Student: The target is a DUF302 domain-containing protein from unclassified Flavobacteriales.

Target sequence: MYYIEKNVNMPIEKADEKVREALKEVGFGIITEIDMQATLKKKIDKDIKPYKILGACNPNFAYQAIQEEEKIGIMLPCNVPLIDNGDGTTNVAVMNPVTALSIVGNDKIIPFAEEVKVLLEKALNSL

Starting nanobody, numbered sequentially along the chain: DVQLVESGGGLVQPGGSLRLSCAASESIADDFLMAWYRQGPGEQRELVAVILKNGSEVYADSVKGRFTISRDNAKNMVYLLMSNLRPEDTAVYYCNRGFRGPWGQGTQVTVSS

Folding the sequences together gives this model.
Amino acid sequence: MYYIEKNVNMPIEKADEKVREALKEVGFGIITEIDMQATLKKKIDKDIKPYKILGACNPNFAYQAIQEEEKIGIMLPCNVPLIDNGDGTTNVAVMNPVTALSIVGNDKIIPFAEEVKVLLEKALNSL
Amino acid sequence: DVQLVESGGGLVQPGGSLRLSCAASESIADDFLMAWYRQGPGEQRELVAVILKNGSEVYADSVKGRFTISRDNAKNMVYLLMSNLRPEDTAVYYCNRGFRGPWGQGTQVTVSS
Repeated sequence: MYYIEKNVNMPIEKADEKVREALKEVGFGIITEIDMQATLKKKIDKDIKPYKILGACNPNFAYQAIQEEEKIGIMLPCNVPLIDNGDGTTNVAVMNPVTALSIVGNDKIIPFAEEVKVLLEKALNSL
Repeated sequence: DVQLVESGGGLVQPGGSLRLSCAASESIADDFLMAWYRQGPGEQRELVAVILKNGSEVYADSVKGRFTISRDNAKNMVYLLMSNLRPEDTAVYYCNRGFRGPWGQGTQVTVSS
């Protein structure tokens, strides 16, 4: 599966706060975000449930990945969708780096992807 | 360049214990993570354990509860204490400064009766 996920028993605004804290503990800062609900409403007048995408970055991973695969920026940052389930809970998902980065075909990246995966799992499990 | 030298491997019976050591030629205190990997015969190298700068430890499911990673920043050492060893733990073990290559020679662990 190209993602790992957890449903949390809190509304999306609270989940946003907790996810940022959890990612910080494992070295990931949020460097961008996209409010997809607002974007689709504004751009094409379509309604979806609350849906926010956080762009998480570990600068140590990013630096090393770029040294090994110059165009790896296509796969960065690690996107973290937050999705309102409509029942007071929020789905938090993040790329499975081992699966997603395997399509790059660069064996030097795989150990880095494994390290990132265990960090992201630790963050999700702490929610 | 920081050199990492693994040691402490050997032949051990199932159920036995070994302590692997990783000596760094320079300070590792500022490294975000240190990690142990292993590569069995004909297998790909796999992550075994990580230890973060803040002291947090994360383990692969296959070794959780049996292996302990630790670090001694004053001595520039990382350790892997392996307990209750199984034949499937047979591999060359490597330490790594997280997100950095190259790989060293590693230390062989063989679990066999």

Tutor: Every structure and binding effect here is a computed prediction rather than a measurement.

Student: The binder's F99, in CDR3, rests against target F61, Q64, F112 and E115, and its backbone hydrogen-bonds to E115. Is F99G predicted to strengthen or weaken binding?

Tutor: Neither; predicted binding stays about the same. Glycine keeps the backbone bond. Binder R100 picks up target F112, while binder F32 and Y37 lose packing against target V26 and E115, respectively. The ring seems dispensable, but the starting design remains the running best.

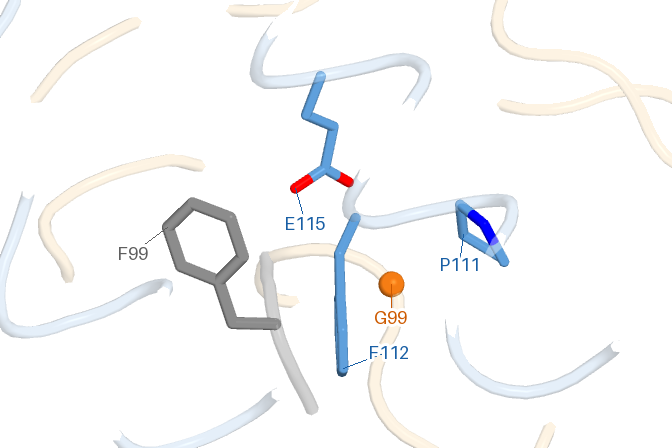
F99G near target P111, F112 and E115, with the old binder laid onto the new pose; old side chains are gray, new ones orange and target residues blue. Throughout, dashed lines are the polar contacts of just the one model drawn; the discussion ignores those that don't recur across predictions.

Student: Would F99Y, adding a hydroxyl to that same ring, make the binder better?

Tutor: Probably not; it looks worse, and no reliable binding arrangement emerges. Since glycine is tolerated, the trouble may be finding room or a partner for the hydroxyl.

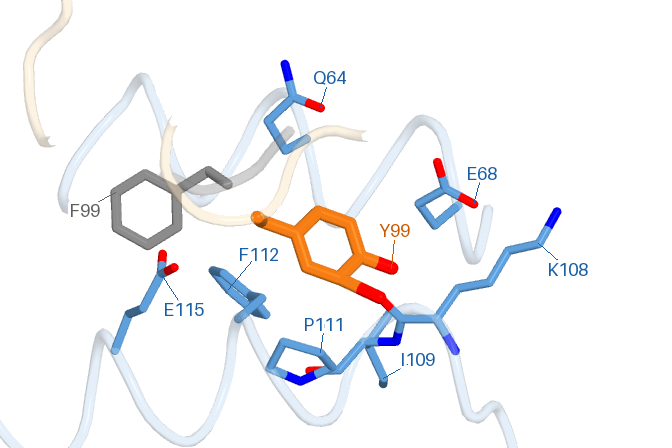
F99Y with target Q64, P111, F112 and E115.

Student: In CDR2, binder S56 and E57 only graze target K122. Assess whether S56V+E57T damages binding.

Tutor: It doesn't; predicted binding improves greatly, and this becomes the running best. V56 lightly touches target E25, V26 and K122, T57 still grazes K122, and binder F32 loses its packing on target V26. These contacts hardly explain the gain, and this design alone cannot separate the two edits.

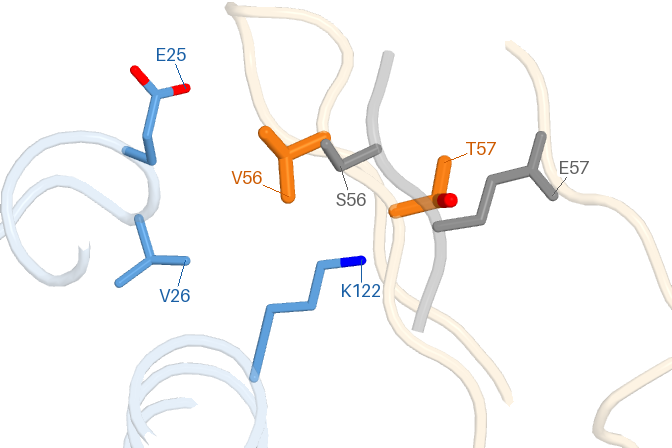
S56V+E57T with target E25, V26 and K122.

Student: With V56 just reaching target E25, V26 and K122, does V56Y do anything to binding at all?

Tutor: Yes, it is predicted to weaken it sharply. The complex no longer has a dependable pose. Tyrosine may be too bulky for a spot that accommodates serine or valine.

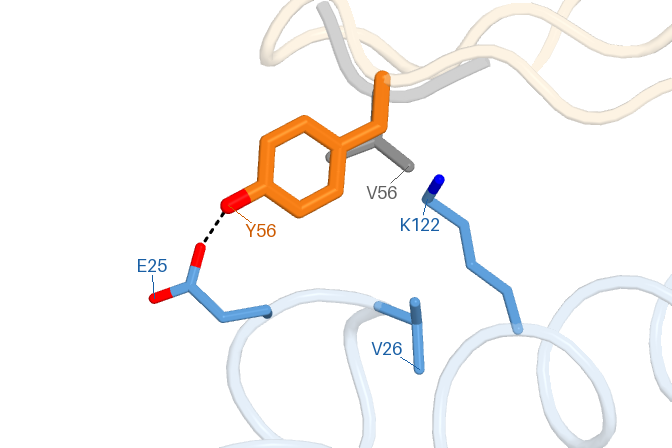
V56Y with target E25, V26 and K122.

Student: Binder L52, in CDR2, sits against target V26 and L119, while R100, in CDR3, skims target Q64. Verdict on L52Y+R100H?

Tutor: Strongly detrimental, by prediction, with no trustworthy placement of the binder. Tyrosine could crowd the hydrophobic patch, and histidine gives up arginine's reach and most of its charge. Either could be responsible.

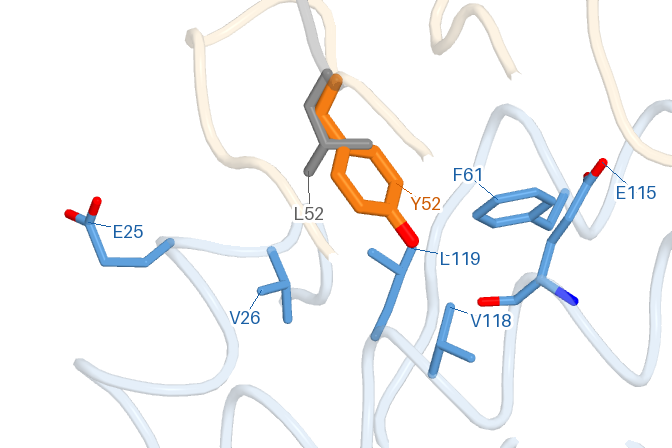
L52Y near target V26 and L119, with the variant laid onto the earlier design's pose.

Student: Binder N54, in CDR2, hydrogen-bonds to the backbone of target E25. Is N54D predicted to strengthen or weaken binding?

Tutor: Predicted to weaken it. D54 loses the bond and only brushes E25, although binder V56 gains packing on target K122. Asparagine's amide can donate a hydrogen bond to a backbone carbonyl. Aspartate cannot, and it brings negative charge near a glutamate, which probably adds to the cost.

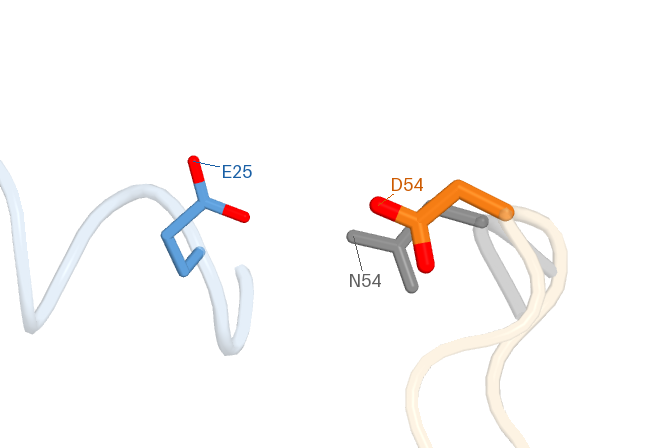
N54D with target E25.

Student: In the running best, CDR1 residue F32 lies against target G27, N58, N60, F61 and L119. Would F32H make the binder better?

Tutor: Probably not; it looks worse. Histidine holds on to only N60 and F61. Its smaller, more polar ring seems to cover this surface less well.

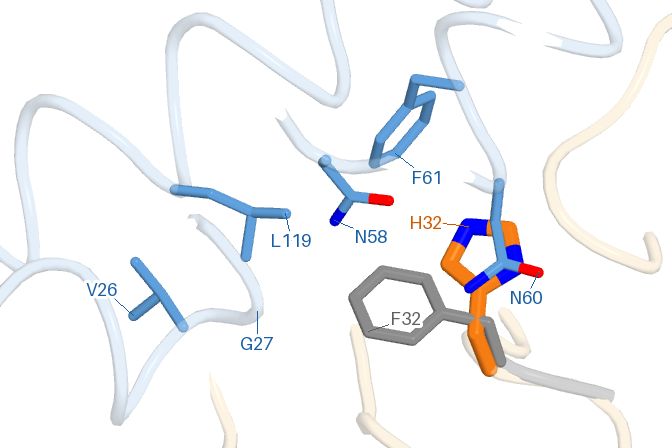
F32H with target G27, N58, N60, F61 and L119.

Student: Back at binder L52, which contacts target V26 and L119, assess whether L52P damages binding.

Tutor: It does; predicted binding suffers badly, and the binder's position becomes uncertain. Proline lacks leucine's reach and constrains the backbone, so it may both uncover the patch and distort CDR2.

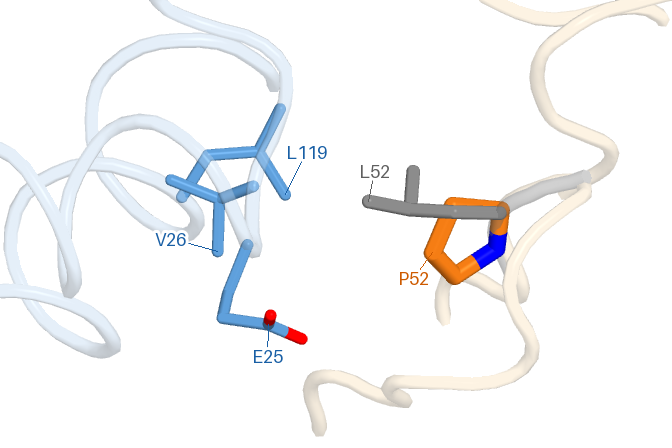
L52P near target E25, V26 and L119, with the variant laid onto the earlier design's pose.

Student: Binder T57 has only a glancing contact with target K122. Does T57I do anything to binding at all?

Tutor: Not really, it's predicted to be neutral, so T57 stays. Isoleucine makes the same faint contact, suggesting that extra hydrophobic surface has little to rest on here.

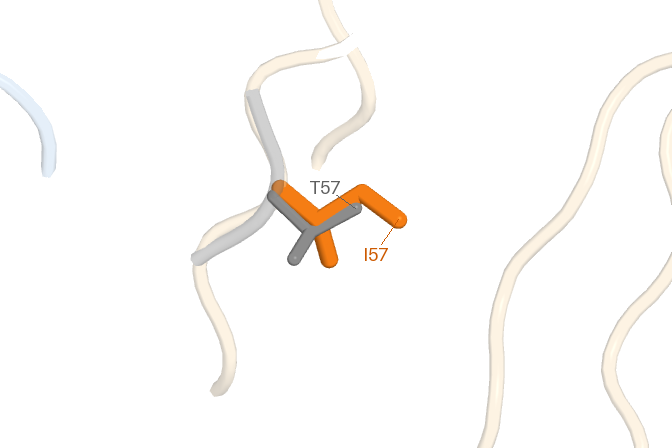
T57I, with no target residue close enough to be drawn.

Student: Binder F32 spans target G27, N58, N60, F61 and L119. Verdict on F32M?

Tutor: Strongly detrimental in the prediction. Methionine trades all those partners for target V26, and binder V50 loses its packing on target V118. A flexible chain is probably a poor substitute for a broad, flat ring.

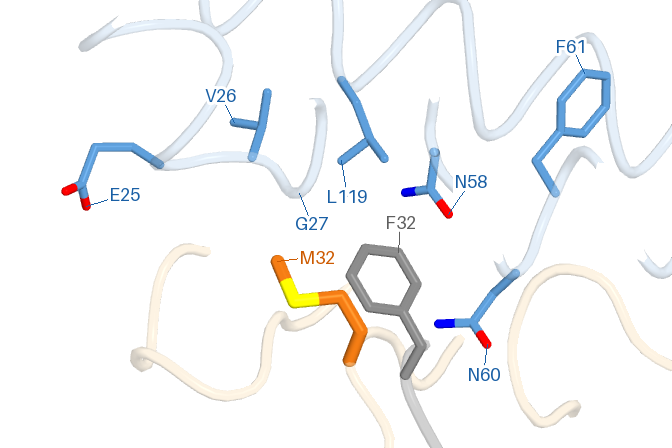
F32M with target V26, G27, N58, N60, F61 and L119.

Student: Take F32 with those same contacts, plus CDR3 residue G98, which just brushes target E115. Is F32L+G98N predicted to strengthen or weaken binding?

Tutor: Predicted to weaken it greatly, leaving no convincing pose. Leucine removes the ring, and asparagine adds bulk where glycine may allow a tight turn. The pair doesn't tell us how to divide the blame.

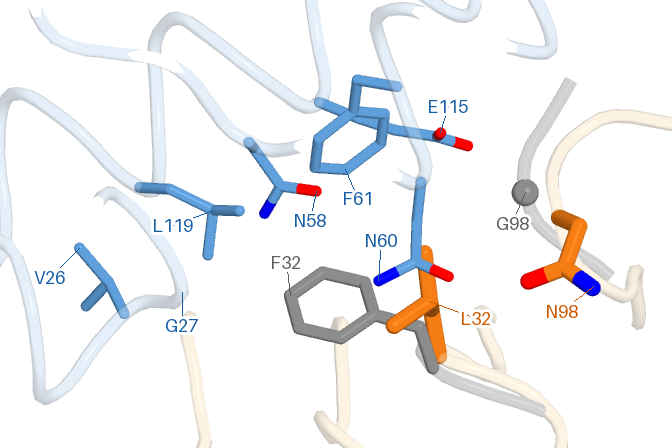
F32L+G98N near target N58, N60, F61 and E115, with the variant laid onto the earlier design's pose.

Student: Would T57E, restoring the starting residue where threonine grazes target K122, make the binder better?

Tutor: Probably not; it looks unchanged, and T57 is kept. Glutamate also only grazes the lysine, with no salt bridge. Since undoing E57T costs so little, S56V probably supplied most of the earlier gain.

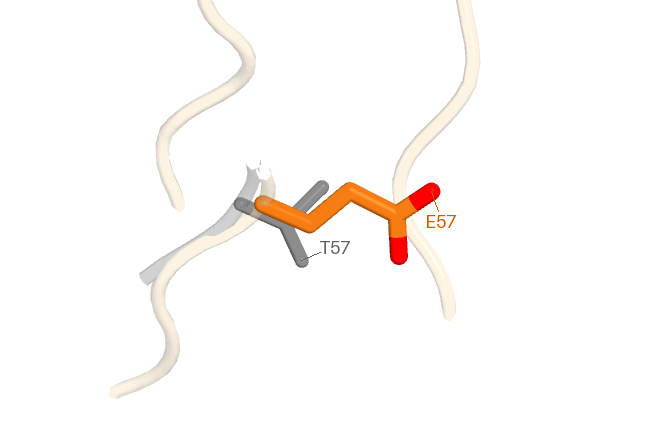
T57E, with no target residue close enough to be drawn.

Student: Binder V56 sits at the fringe of target E25, V26 and K122. Assess whether V56H damages binding.

Tutor: It does; predicted binding suffers severely, with no well-defined arrangement. Histidine and tyrosine both fare badly here, which suggests that this position has little room for rings.

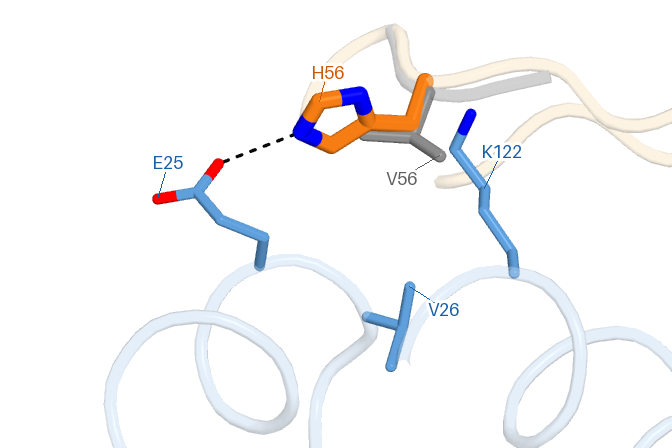
V56H with target E25, V26 and K122.

Student: Binder V58, in CDR2, presses against target V118 and K122. Does V58A do anything to binding at all?

Tutor: Yes, it is predicted to strengthen it, making this the running best, with S56V+E57T carried along. Alanine keeps V118 but lets go of K122. Binder Y37 gains packing on target P111, binder F32 loses target L119, and binder D61 comes near the like-charged target E121. The smaller residue may let the binder settle better, though these mixed changes give no clear explanation.

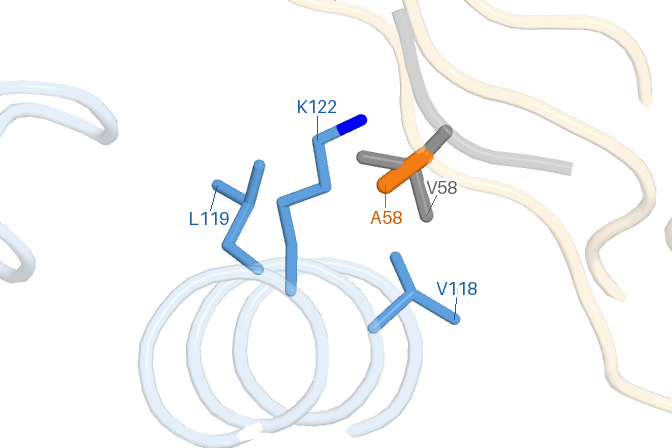
V58A with target V118, L119 and K122.

Student: In this running best, binder R100 forms a salt bridge with target E68. Verdict on R100D?

Tutor: Predicted to be strongly detrimental. The pose shifts, and D100 finds no lasting contact with the target. Replacing a long positive side chain with a short negative one removes the bridge and probably repels E68.

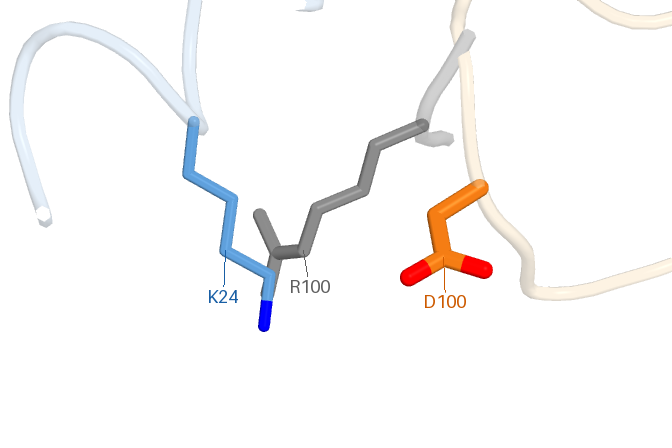
R100D with target K24, the old binder laid onto the new pose.

Student: Binder F32 now covers target G27, N58, N60 and F61. Is F32L alone predicted to strengthen or weaken binding?

Tutor: Predicted to weaken it. Leucine retains only N60, and new packing between binder V50 and target E115 doesn't make up the difference. As with methionine, hydrophobicity alone seems insufficient.

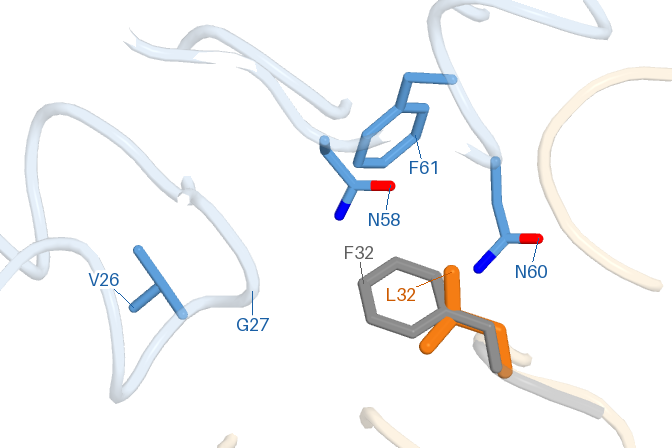
F32L with target G27, N58, N60 and F61.

Student: F32 has those same partners, while binder F99 leans on target Q64, P111 and F112 and bonds to E115 through its backbone. Would F32Y+F99G make the binder better?

Tutor: Probably not; it looks unchanged, so neither edit is kept. Y32 packs against target N58, N60 and F61 and hydrogen-bonds to N58, while G99 keeps the backbone bond. Binder V50 gains target E115 and binder A58 gains target L119 and K122, but binder N54 loses its bond to target E25. Tyrosine plausibly preserves the ring's role, although the two edits could offset each other.

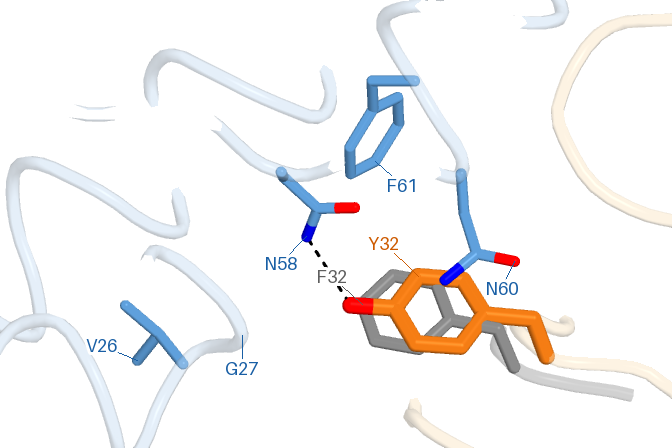
F32Y with target G27, N58, N60 and F61.

Student: Binder L52 still nestles against target V26 and L119. Assess whether L52Y by itself damages binding.

Tutor: It does; predicted binding suffers heavily, again without a credible pose. So L52Y could account for the earlier drop with R100H. Together with proline, it suggests that this patch needs leucine's particular size and shape.

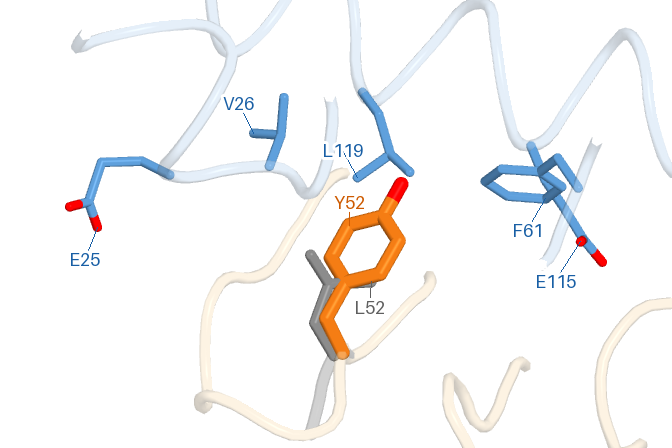
L52Y near target V26 and L119, with the variant laid onto the earlier design's pose.

Student: Binder L33, in CDR1, contacts target F61 and E115, and binder A58 rests on target V118. Does L33T+A58S do anything to binding at all?

Tutor: Yes, it is predicted to weaken it greatly. T33 keeps F61 and hydrogen-bonds to E115. S58 bonds to the backbone of V118 and packs against V118 and K122, while binder V50 loses V118. The new bonds may not repay the cost of burying polar groups, but neither edit can be singled out.

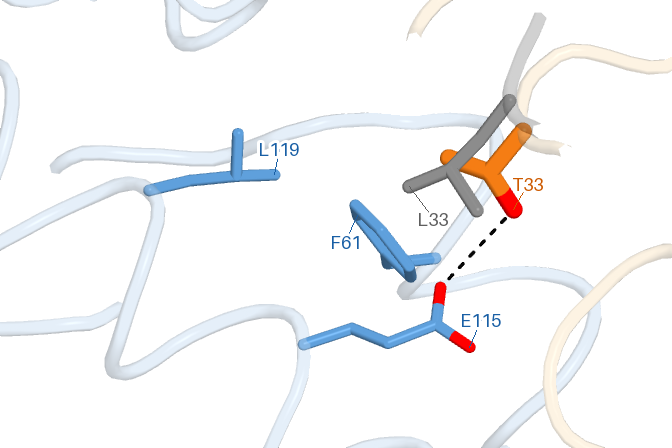
L33T with target F61, E115 and L119.

Student: Which design comes out best overall?

Tutor: The one carrying S56V+E57T+V58A. It is predicted to bind far better than the start, with moderate confidence in its modelled interface.

Its sequence: DVQLVESGGGLVQPGGSLRLSCAASESIADDFLMAWYRQGPGEQRELVAVILKNGVTAYADSVKGRFTISRDNAKNMVYLLMSNLRPEDTAVYYCNRGFRGPWGQGTQVTVSS

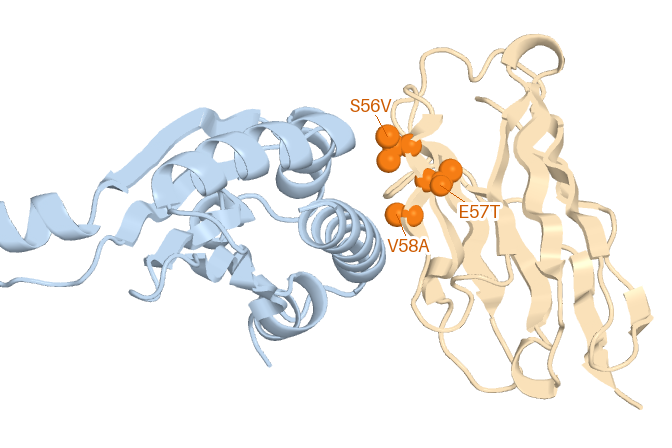
The whole final complex, with the target pale blue, the binder pale orange and side chains that differ from the start as orange spheres.

Student: What does this target want from a binder?

Tutor: The predictions favor a six-membered aromatic ring at binder position 32, against target G27, N58, N60 and F61, and leucine at 52, against target V26 and L119. They favor a hydrogen-bond donor at 54 for the backbone of target E25, and arginine at 100 for target E68. Near target V118 and K122, compact nonpolar residues do best: valine at 56 and alanine at 58.

Binder L33, Y37, L47 and V50 complete the modelled interface along the target helix running from P111 to V118, though none is varied alone. Binder positions 57 and 99 make backbone bonds to target K122 and E115, respectively, and allow more side-chain freedom.

The predictions argue against rings at 56, tyrosine or proline at 52, tyrosine at 99, histidine or aliphatic residues at 32, and aspartate at 54 or 100, where the binder faces the target's glutamates.